Substitutions in a minibinder modeled against a Faecalibacterium isomerase

The binder covered a surface of the Faecalibacterium isomerase made of strands bearing aromatic and aliphatic side chains, bordered by loops rich in acidic residues. Two helices of the 89-residue binder lay across it. All complexes were modeled, so structures and binding outcomes alike are predictions, not measurements.

Target sequence: MKRITSLALSAALLASLSTPVLAAPAISVDAAPTAAVLEEENSLWELPQADTPDMSNTVWSFAGGYIDGGEMTQAEMDESLAAYGGTLQFTFDAAGGAKMIQGGGTLNGTYQYLDDGSVGVIFDYNGEELRYACIFTWTDEGELLMVAISDVEGADGIYFVQ

Starting binder: MKRRSFFKRLFALVKAMLLILRLIRRYDGSSVEIRFRIGGRDYIFTFEKPDDGDLYEIVKQIRERLQFLLDNGVDFEDLEEVEIVKKYN

Structure prediction before any mutation:
């Protein structure tokens, strides 16, 4: 398992603790960059949700993640890519086939479109299934982002771009 | 600048999804009630655990509940607590 990703899989215990934030949180308005950012509320969500793309013949490259209860720093991204041998990609063909490519290694798998607009991906790793639920959203720059949610202990979110 | 605001909201939502997923998967019964304290308010939802542990069914339930909260104006950057408050066999 760890050899497929260098991302730490940990049972990070989120201790629910009292915070000083109470009934009327202070609204802090700085020199907000643009009204467009604040007014670009999604139609169904606060986050822009994208229609599921046609996965056929696409390549998706690692762009970060939410790992071990935190956003990956640039240094963590660089270290992770180096541990992968400089590459981490998901690829999808026209026949329902998928691959995870990392450095000198490849895992083979399949994908399927799911009823909720996500894409389910299953890779074969040493006879065990490695599953991802892939969800799509638009970045503020109009780039399509794939968020792959891992089926492993620790439950990581890995981000990919085309 | 606006890239940071988008990613902060994305990370907060992904964090909520991963916390829920972890709680559901650690519990070995049929369903759980999970309490979300967000901005000082409590929201309680029941999550069913599929017999085969199907990730896609679990993620679907999580997305439905989080969408309900988003539709009601919840800001996941204000997430304070996520915990199981009731368990069923």
């Amino acid at each position: 398992m760890k050899r497929i990703t260098s991302l730490a899989l940990s049972a990070a215990l989120l201790a629910s603790l009292s915070t000083p934030v109470l009934a009327a949180p202070a609204i802090s308005v700085d020199a907000a960059p643009t009204a467009a950012v604040l007014e670009e509320e999604n139609s169904l969500w606060e986050l822009p949700q994208a229609d599921t793309p046609d996965m056929s013949n696409t390549v998706w490259s690692f762009a970060g993640g939410y790992i071990d209860g935190g956003e990956m720093t640039q240094a963590e991204m660089d270290e992770s890519l180096a541990a992968y041998g400089g590459t981490l990609q998901f690829t999808f063909d026209a026949a329902g086939g998928a691959k995870m490519i990392q450095g000198g290694g490849t895992l083979n798998g399949t994908y399927q479109y799911l009823d909720d607009g996500s894409v389910g991906v299953i890779f074969d790793y040493n006879g065990e299934e490695l599953r991802y639920a892939c969800i799509f959203t638009w970045t503020d720059e109009g780039e399509l982002l794939m968020v792959a949610i891992s089926d492993v202990e620790g439950a990581d979110g890995i981000y990919f771009v085309q | 600048m606006k890239r940071r605001s988008f990613f902060k909201r994305l990370f907060a939502l992904v964090k909520a999804m991963l916390l829920i997923l972890r709680l559901i998967r650690r519990y070995d019964g049929s369903s759980v009630e999970i309490r979300f304290r967000i901005g000082g308010r409590d929201y309680i939802f029941t999550f069913e655990k599929p017999d085969d542990g199907d990730l896609y069914e679990i993620v679907k339930q999580i997305r439905e509940r989080l969408q309900f909260l988003l539709d009601n104006g919840v800001d996941f950057e204000d997430l304070e607590e996520v915990e199981i408050v009731k368990k069923y066999n």

Each variant was built on and compared with the template, the best design up to that point. All substitutions were in the binder.

1. Leucine in place of Phe6, threonine in place of Leu19 and phenylalanine in place of Gln67 came out behind in the prediction. In the first helix, Phe6 had packed against target Leu47, Trp138, Thr139 and Asp140; the smaller leucine kept only Thr139. That loss probably outweighed the new packing of Phe67, in the second helix, on target Pro48 and Gln49. Position 19 made no lasting contact.

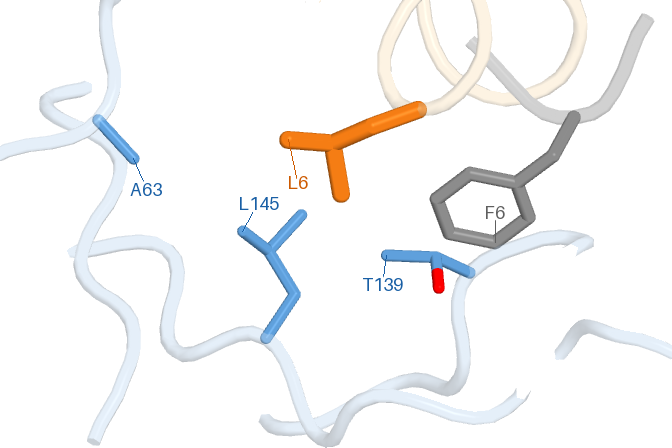
Leucine in place of Phe6 near target Thr139 and Leu145, with the old side chain gray, the new one orange and target residues blue. In every panel, a dashed line is a polar contact in that particular model; only those that persist from model to model count as bonds in the text.

2. With phenylalanine in place of Ser5, isoleucine in place of both Leu19 and Arg22, and histidine in place of Lys60, the prediction put the variant behind. Ile22, in the first helix, could not replace arginine's hydrogen bond to the backbone of target Gly154, and three other residues of that helix lost some packing. A new hydrogen bond from His60 to target Asp116 apparently did not compensate.

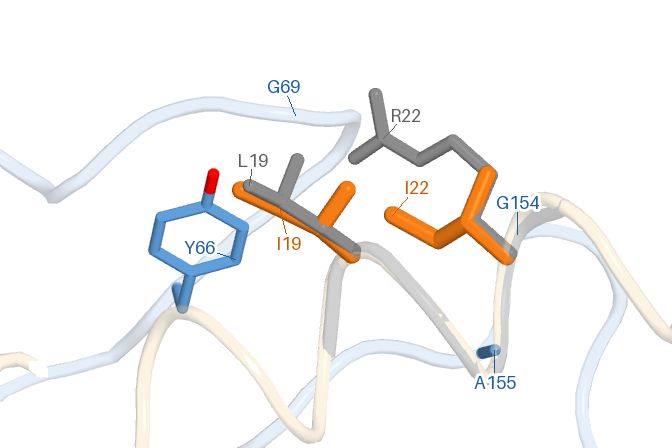
Isoleucine in place of Arg22 and Leu19, with target Tyr66, Gly154 and Ala155.

3. A variant with threonine in place of Ser5 and methionine in place of Phe11 came out behind. Loop position 5 stayed clear of the target. Met11, in the first helix, kept target Tyr66 and Tyr159 but lost Glu71. The binder shifted, gaining some contacts and losing others, including the salt bridge from its Arg25 to target Asp151, so no single cause stood out.

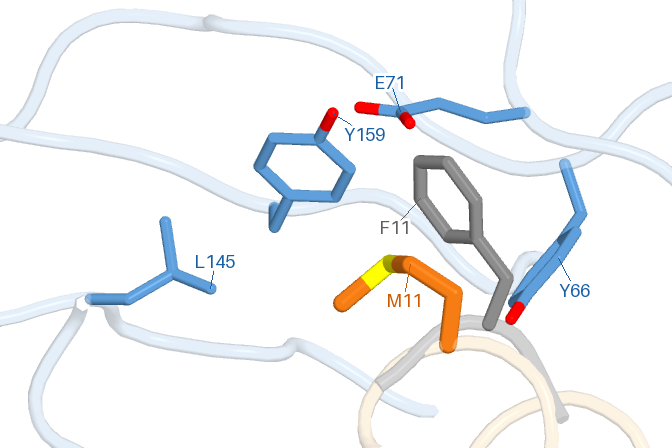
Methionine in place of Phe11, with target Tyr66, Glu71 and Tyr159.

4. Isoleucine in place of both Leu19 and Arg22, phenylalanine in place of Arg63 and lysine in place of Asp71 fell far behind in the prediction. The complex could not be modeled reliably, leaving the new contacts unknown. In the template's second helix, Arg63 formed a salt bridge and a backbone hydrogen bond with target Asp116 and packed on Ile135. Phenylalanine can make neither polar interaction, a plausible but unisolated cause.

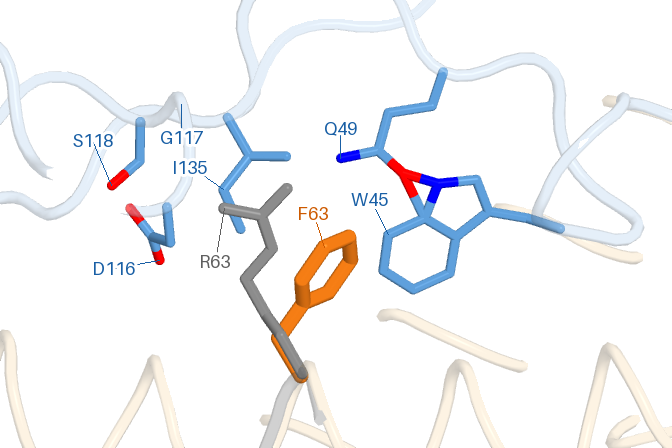
Phenylalanine in place of Arg63, laid onto the template's pose near target Asp116 and Ile135.

5. Arginine in place of Phe7, methionine in place of Phe11 and glutamine in place of Arg22, all in the first helix, left the prediction about level. Arg7 only grazed target Glu71 and Asp140, and Met11 kept Glu71 and Tyr159 but not Tyr66. Gln22 exchanged the hydrogen bond to target Gly154 for packing on Ala155, suggesting that this bond was dispensable. The template stayed.

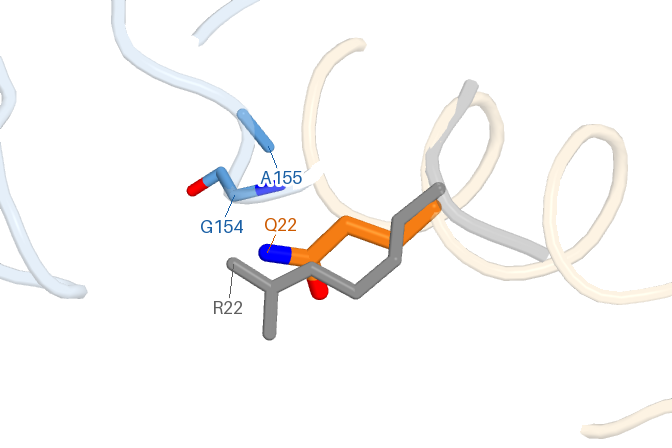
Glutamine in place of Arg22, with target Gly154 and Ala155.

6. Phenylalanine in place of Leu13, with glutamate in place of Leu18, came out behind. Phe13 still packed on target Leu47. Further along the first helix, Leu18 had rested on target Ile149, Ala155 and Asp156. Glutamate lost the first two and put a negative charge beside Asp156, a likely penalty despite its hydrogen bond to the backbone of target Gly157.

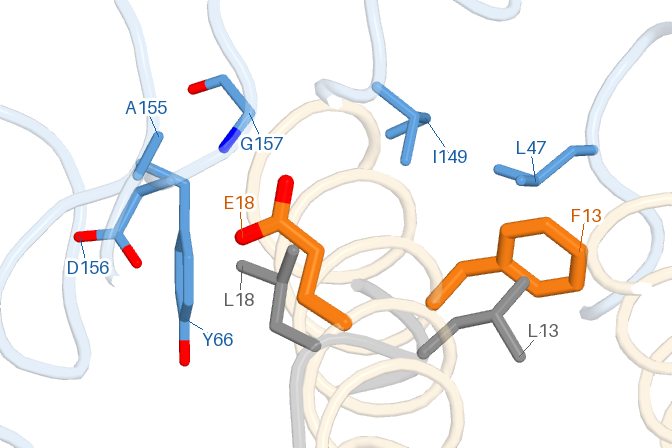
Glutamate in place of Leu18 and phenylalanine in place of Leu13, with target Leu47, Ile149 and Asp156.

7. Arginine in place of Lys60, isoleucine in place of Leu70, phenylalanine in place of Asp75 and leucine in place of Phe76 came out ahead in the prediction. The substituted residues' contacts did not explain why. In the second helix, Arg60 still lay against target Asp116, while Ile70 kept Glu46 and lost Trp45; loop positions 75 and 76 had no stable contact. A shift added packing of binder Phe6 on target Thr137 and binder Leu10 on target Leu145. All four substitutions entered the template.

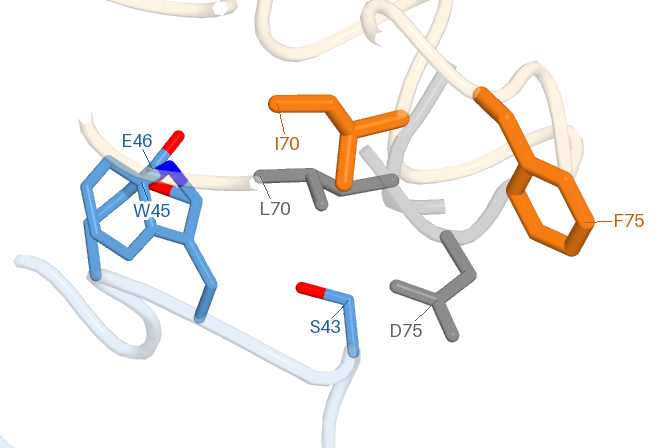
Isoleucine in place of Leu70 and phenylalanine in place of Asp75, with target Trp45 and Glu46.

8. With tyrosine in place of Leu13 and phenylalanine in place of Tyr56, the prediction moved ahead, and both were carried forward. Leu13 had by then only brushed target Ile135, whereas the larger tyrosine packed on Trp45 and Leu47. In the second helix, Phe56 gave up a hydrogen bond to the backbone of target Val121, kept Leu114, Gly120 and Ala133, and added Ile122 and Arg131. This largely nonpolar patch may suit a plain ring, though either substitution could have brought the gain.

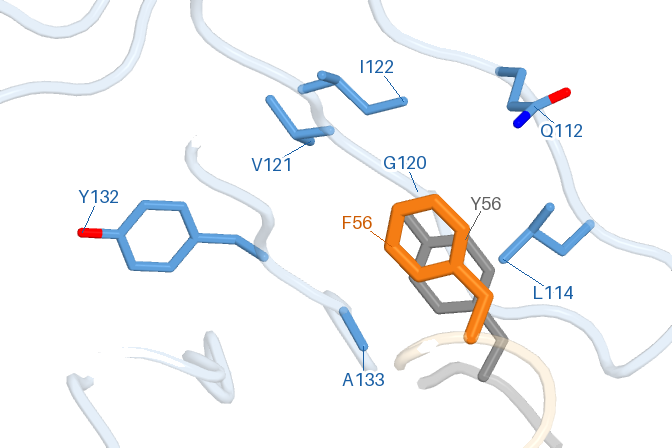
Phenylalanine in place of Tyr56, with target Leu114, Val121, Ile122 and Ala133.

9. Threonine in place of Ser5 and arginine in place of Lys15 made little predicted difference and were not kept. Thr5 lost a marginal touch on target Asp140. Arg15, in the first helix, packed on target Tyr66 as lysine had, consistent with either long side chain serving there.

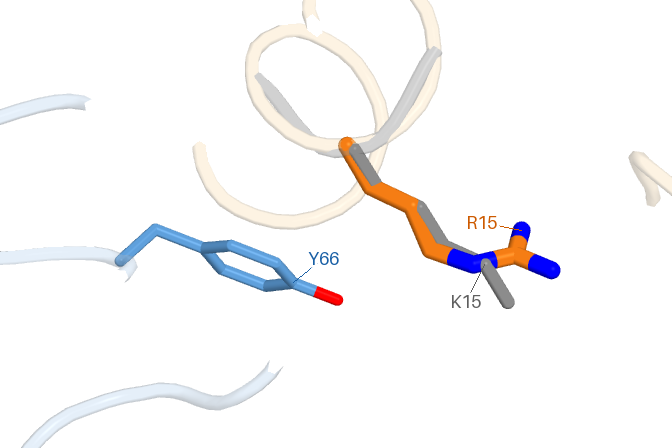
Arginine in place of Lys15, with target Tyr66.

10. Arginine in place of Lys8 and lysine in place of Arg60 came out about even, leaving the template unchanged. Position 8, in the first helix, stayed off the target. Lys60 retained target Asp116 and added a salt bridge to Asp115 without evident benefit, suggesting that this acidic edge accepted either basic residue.

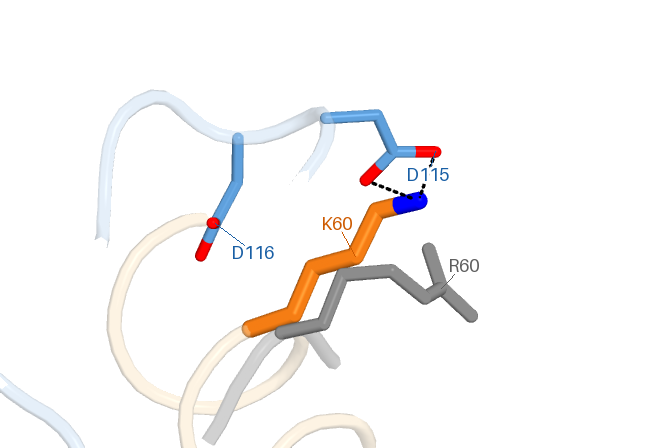
Lysine in place of Arg60, with target Asp115 and Asp116.

11. Methionine in place of Phe11, isoleucine in place of Val14 and arginine in place of Lys15 put the variant ahead in the prediction, and it became the template. Met11 added target Gly65 and Tyr159 to Tyr66 and Glu71. Ile14, one carbon larger than valine, reached target Val147 as well as Tyr66, and Arg15 stayed on Tyr66. Since Met11 and Arg15 had appeared earlier without gain, fuller packing by Ile14, alone or with them, was a reasonable inference.

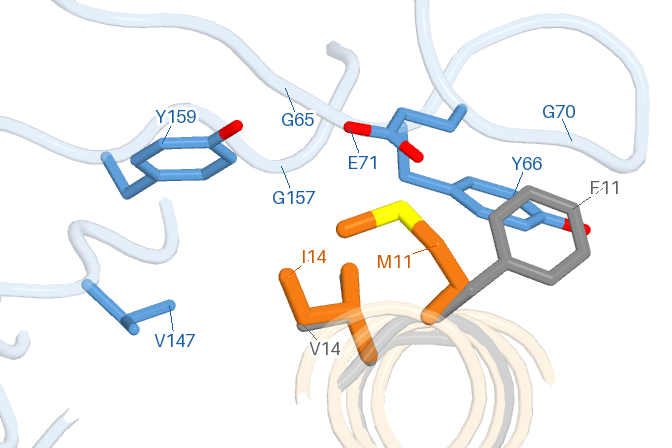
Methionine in place of Phe11 and isoleucine in place of Val14, with target Tyr66, Val147 and Tyr159.

12. With lysine in place of both Arg15 and Arg25, glutamine in place of Arg26 and leucine in place of Ile70, the prediction held level and the template stood. Lys15 stayed on target Tyr66, Leu70 settled on target Glu46, and position 26 remained free. Lys25, in the first helix, formed a salt bridge with target Asp151, perhaps offset by the loss of one between binder Asp54 and target Arg131.

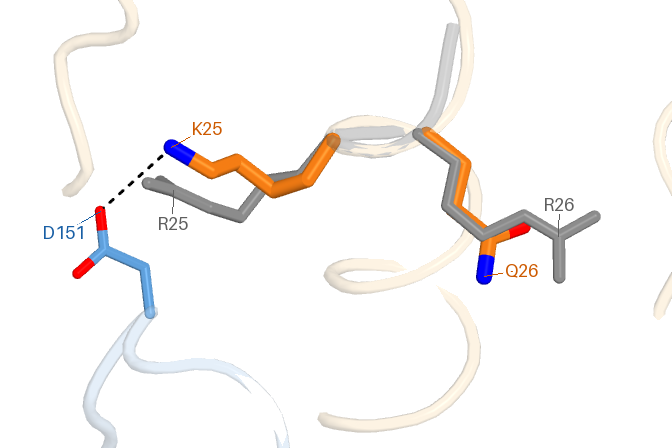
Lysine in place of Arg25 and glutamine in place of Arg26, with target Asp151.

13. Arginine in place of Leu19, isoleucine in place of Val59, glutamine in place of Arg63 and tryptophan in place of Gln67 came out far behind. Arg19 made no lasting contact, and Ile59 kept target Ala133. Neutral Gln63 still hydrogen-bonded to target Asp116 but lost the salt bridge and the packing on Ile135. Trp67 lost glutamine's hydrogen bond to target Gln49, and binder Phe6 lost three packing partners. The weakened polar anchoring of the second helix probably contributed.

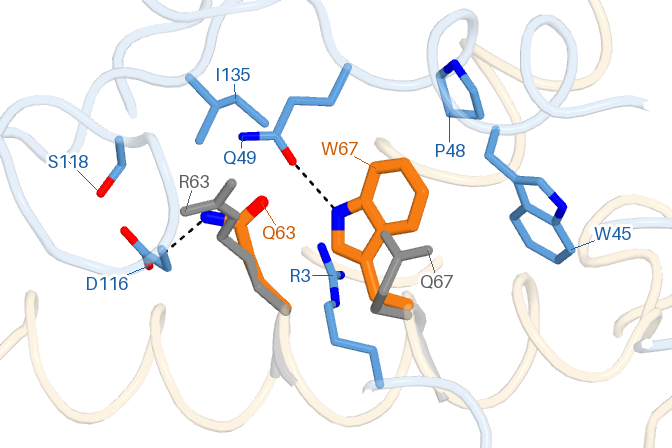
Glutamine in place of Arg63 and tryptophan in place of Gln67, with target Gln49, Asp116 and Ile135.

14. The prediction placed a variant with valine in place of Gln67 and aspartate in place of Glu81 behind the template. Strand position 81 had no persistent target contact either way. Short, nonpolar Val67 could not hydrogen-bond to target Gln49, the likelier cause, and binder Leu55 also slipped off target Ala133 and Ser150.

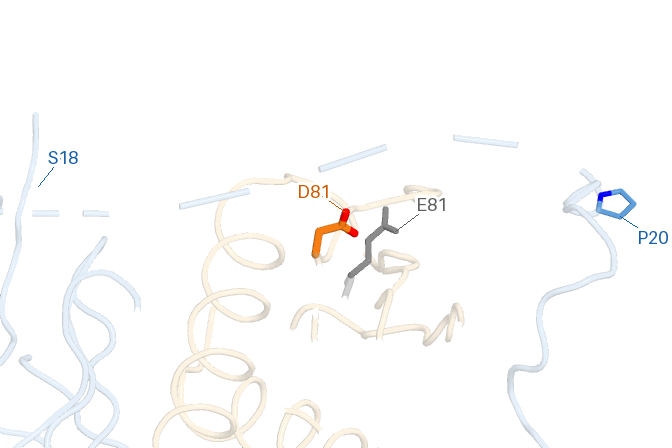
Aspartate in place of Glu81, with target Ser18 and Pro20.

15. Lysine in place of Arg4, asparagine in place of Gln67 and alanine in place of Gly73 came out roughly level and were not adopted. The loop residues Lys4 and Ala73 only skimmed target Trp45 and Leu44, respectively. Asn67 preserved the hydrogen bond to target Gln49, supporting the inference that an amide suited this position.

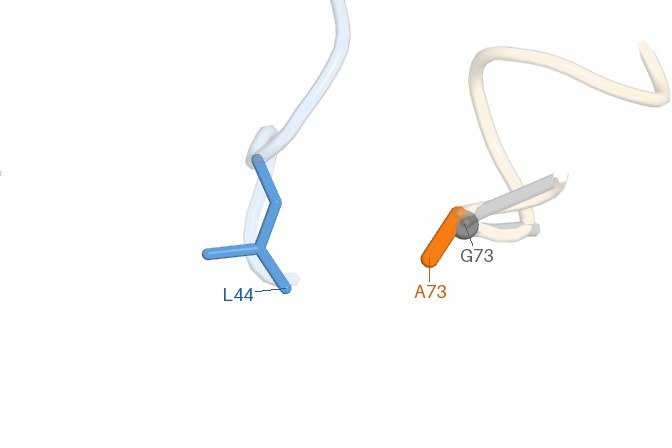
Alanine in place of Gly73, with target Leu44.

16. Leucine in place of Arg15, tyrosine in place of Leu18 and proline in place of Asp71 finished far behind in the prediction. Positions 15 and 18 both lost target Tyr66, although Tyr18 gained hydrogen bonds to the backbone of target Ser150 and Asp156. Pro71 made only glancing contact with target Trp45 and, lacking a backbone NH, may have strained the second helix. These effects could not be separated.

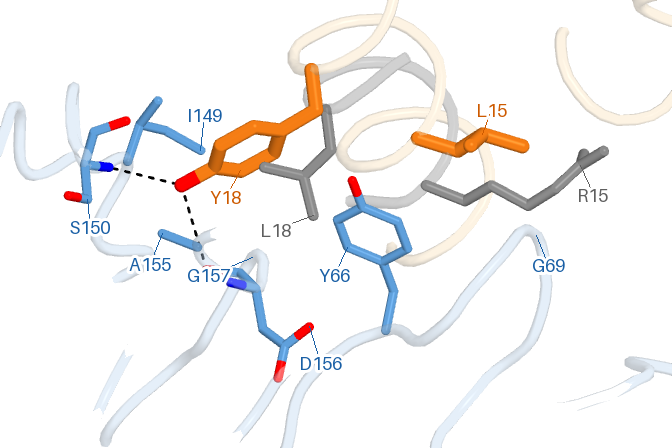
Tyrosine in place of Leu18 and leucine in place of Arg15, with target Tyr66, Ser150 and Asp156.

The best design overall was variant 11, which also carried the substitutions of variants 7 and 8. It came out far ahead of the starting binder in the prediction, with a confidently modeled interface.

Final binder: MKRRSFFKRLMAYIRAMLLILRLIRRYDGSSVEIRFRIGGRDYIFTFEKPDDGDLFEIVRQIRERLQFLIDNGVFLEDLEEVEIVKKYN

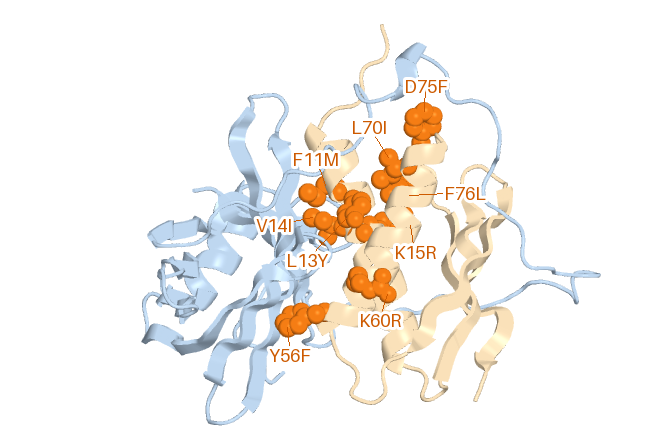
The final complex, with the target pale blue, the binder pale orange and side chains differing from the start as orange spheres.

The predictions favored a largely hydrophobic face on the binder's first helix: aromatic rings at 6 and 13 near target Leu47, Phe7 and Leu10 on target Tyr159, Met11, Ile14 and Leu18 around target Tyr66, and Met17 on target Ile149. In the second helix, they favored nonpolar Leu55, Phe56 and Val59 over target Ala133, arginine at 63 for target Asp116, and an amide at 67 for target Gln49. Lysine and arginine both appeared acceptable at 15 and 60.

With the caution that substitutions were always tested in groups, the predictions argued against shrinking Phe6, removing the charge at 63, placing acidic or bulky polar residues at 18, and putting hydrophobic residues at 22 or 67. Added hydrogen bonds or salt bridges did not reliably help, particularly when packing was lost alongside them.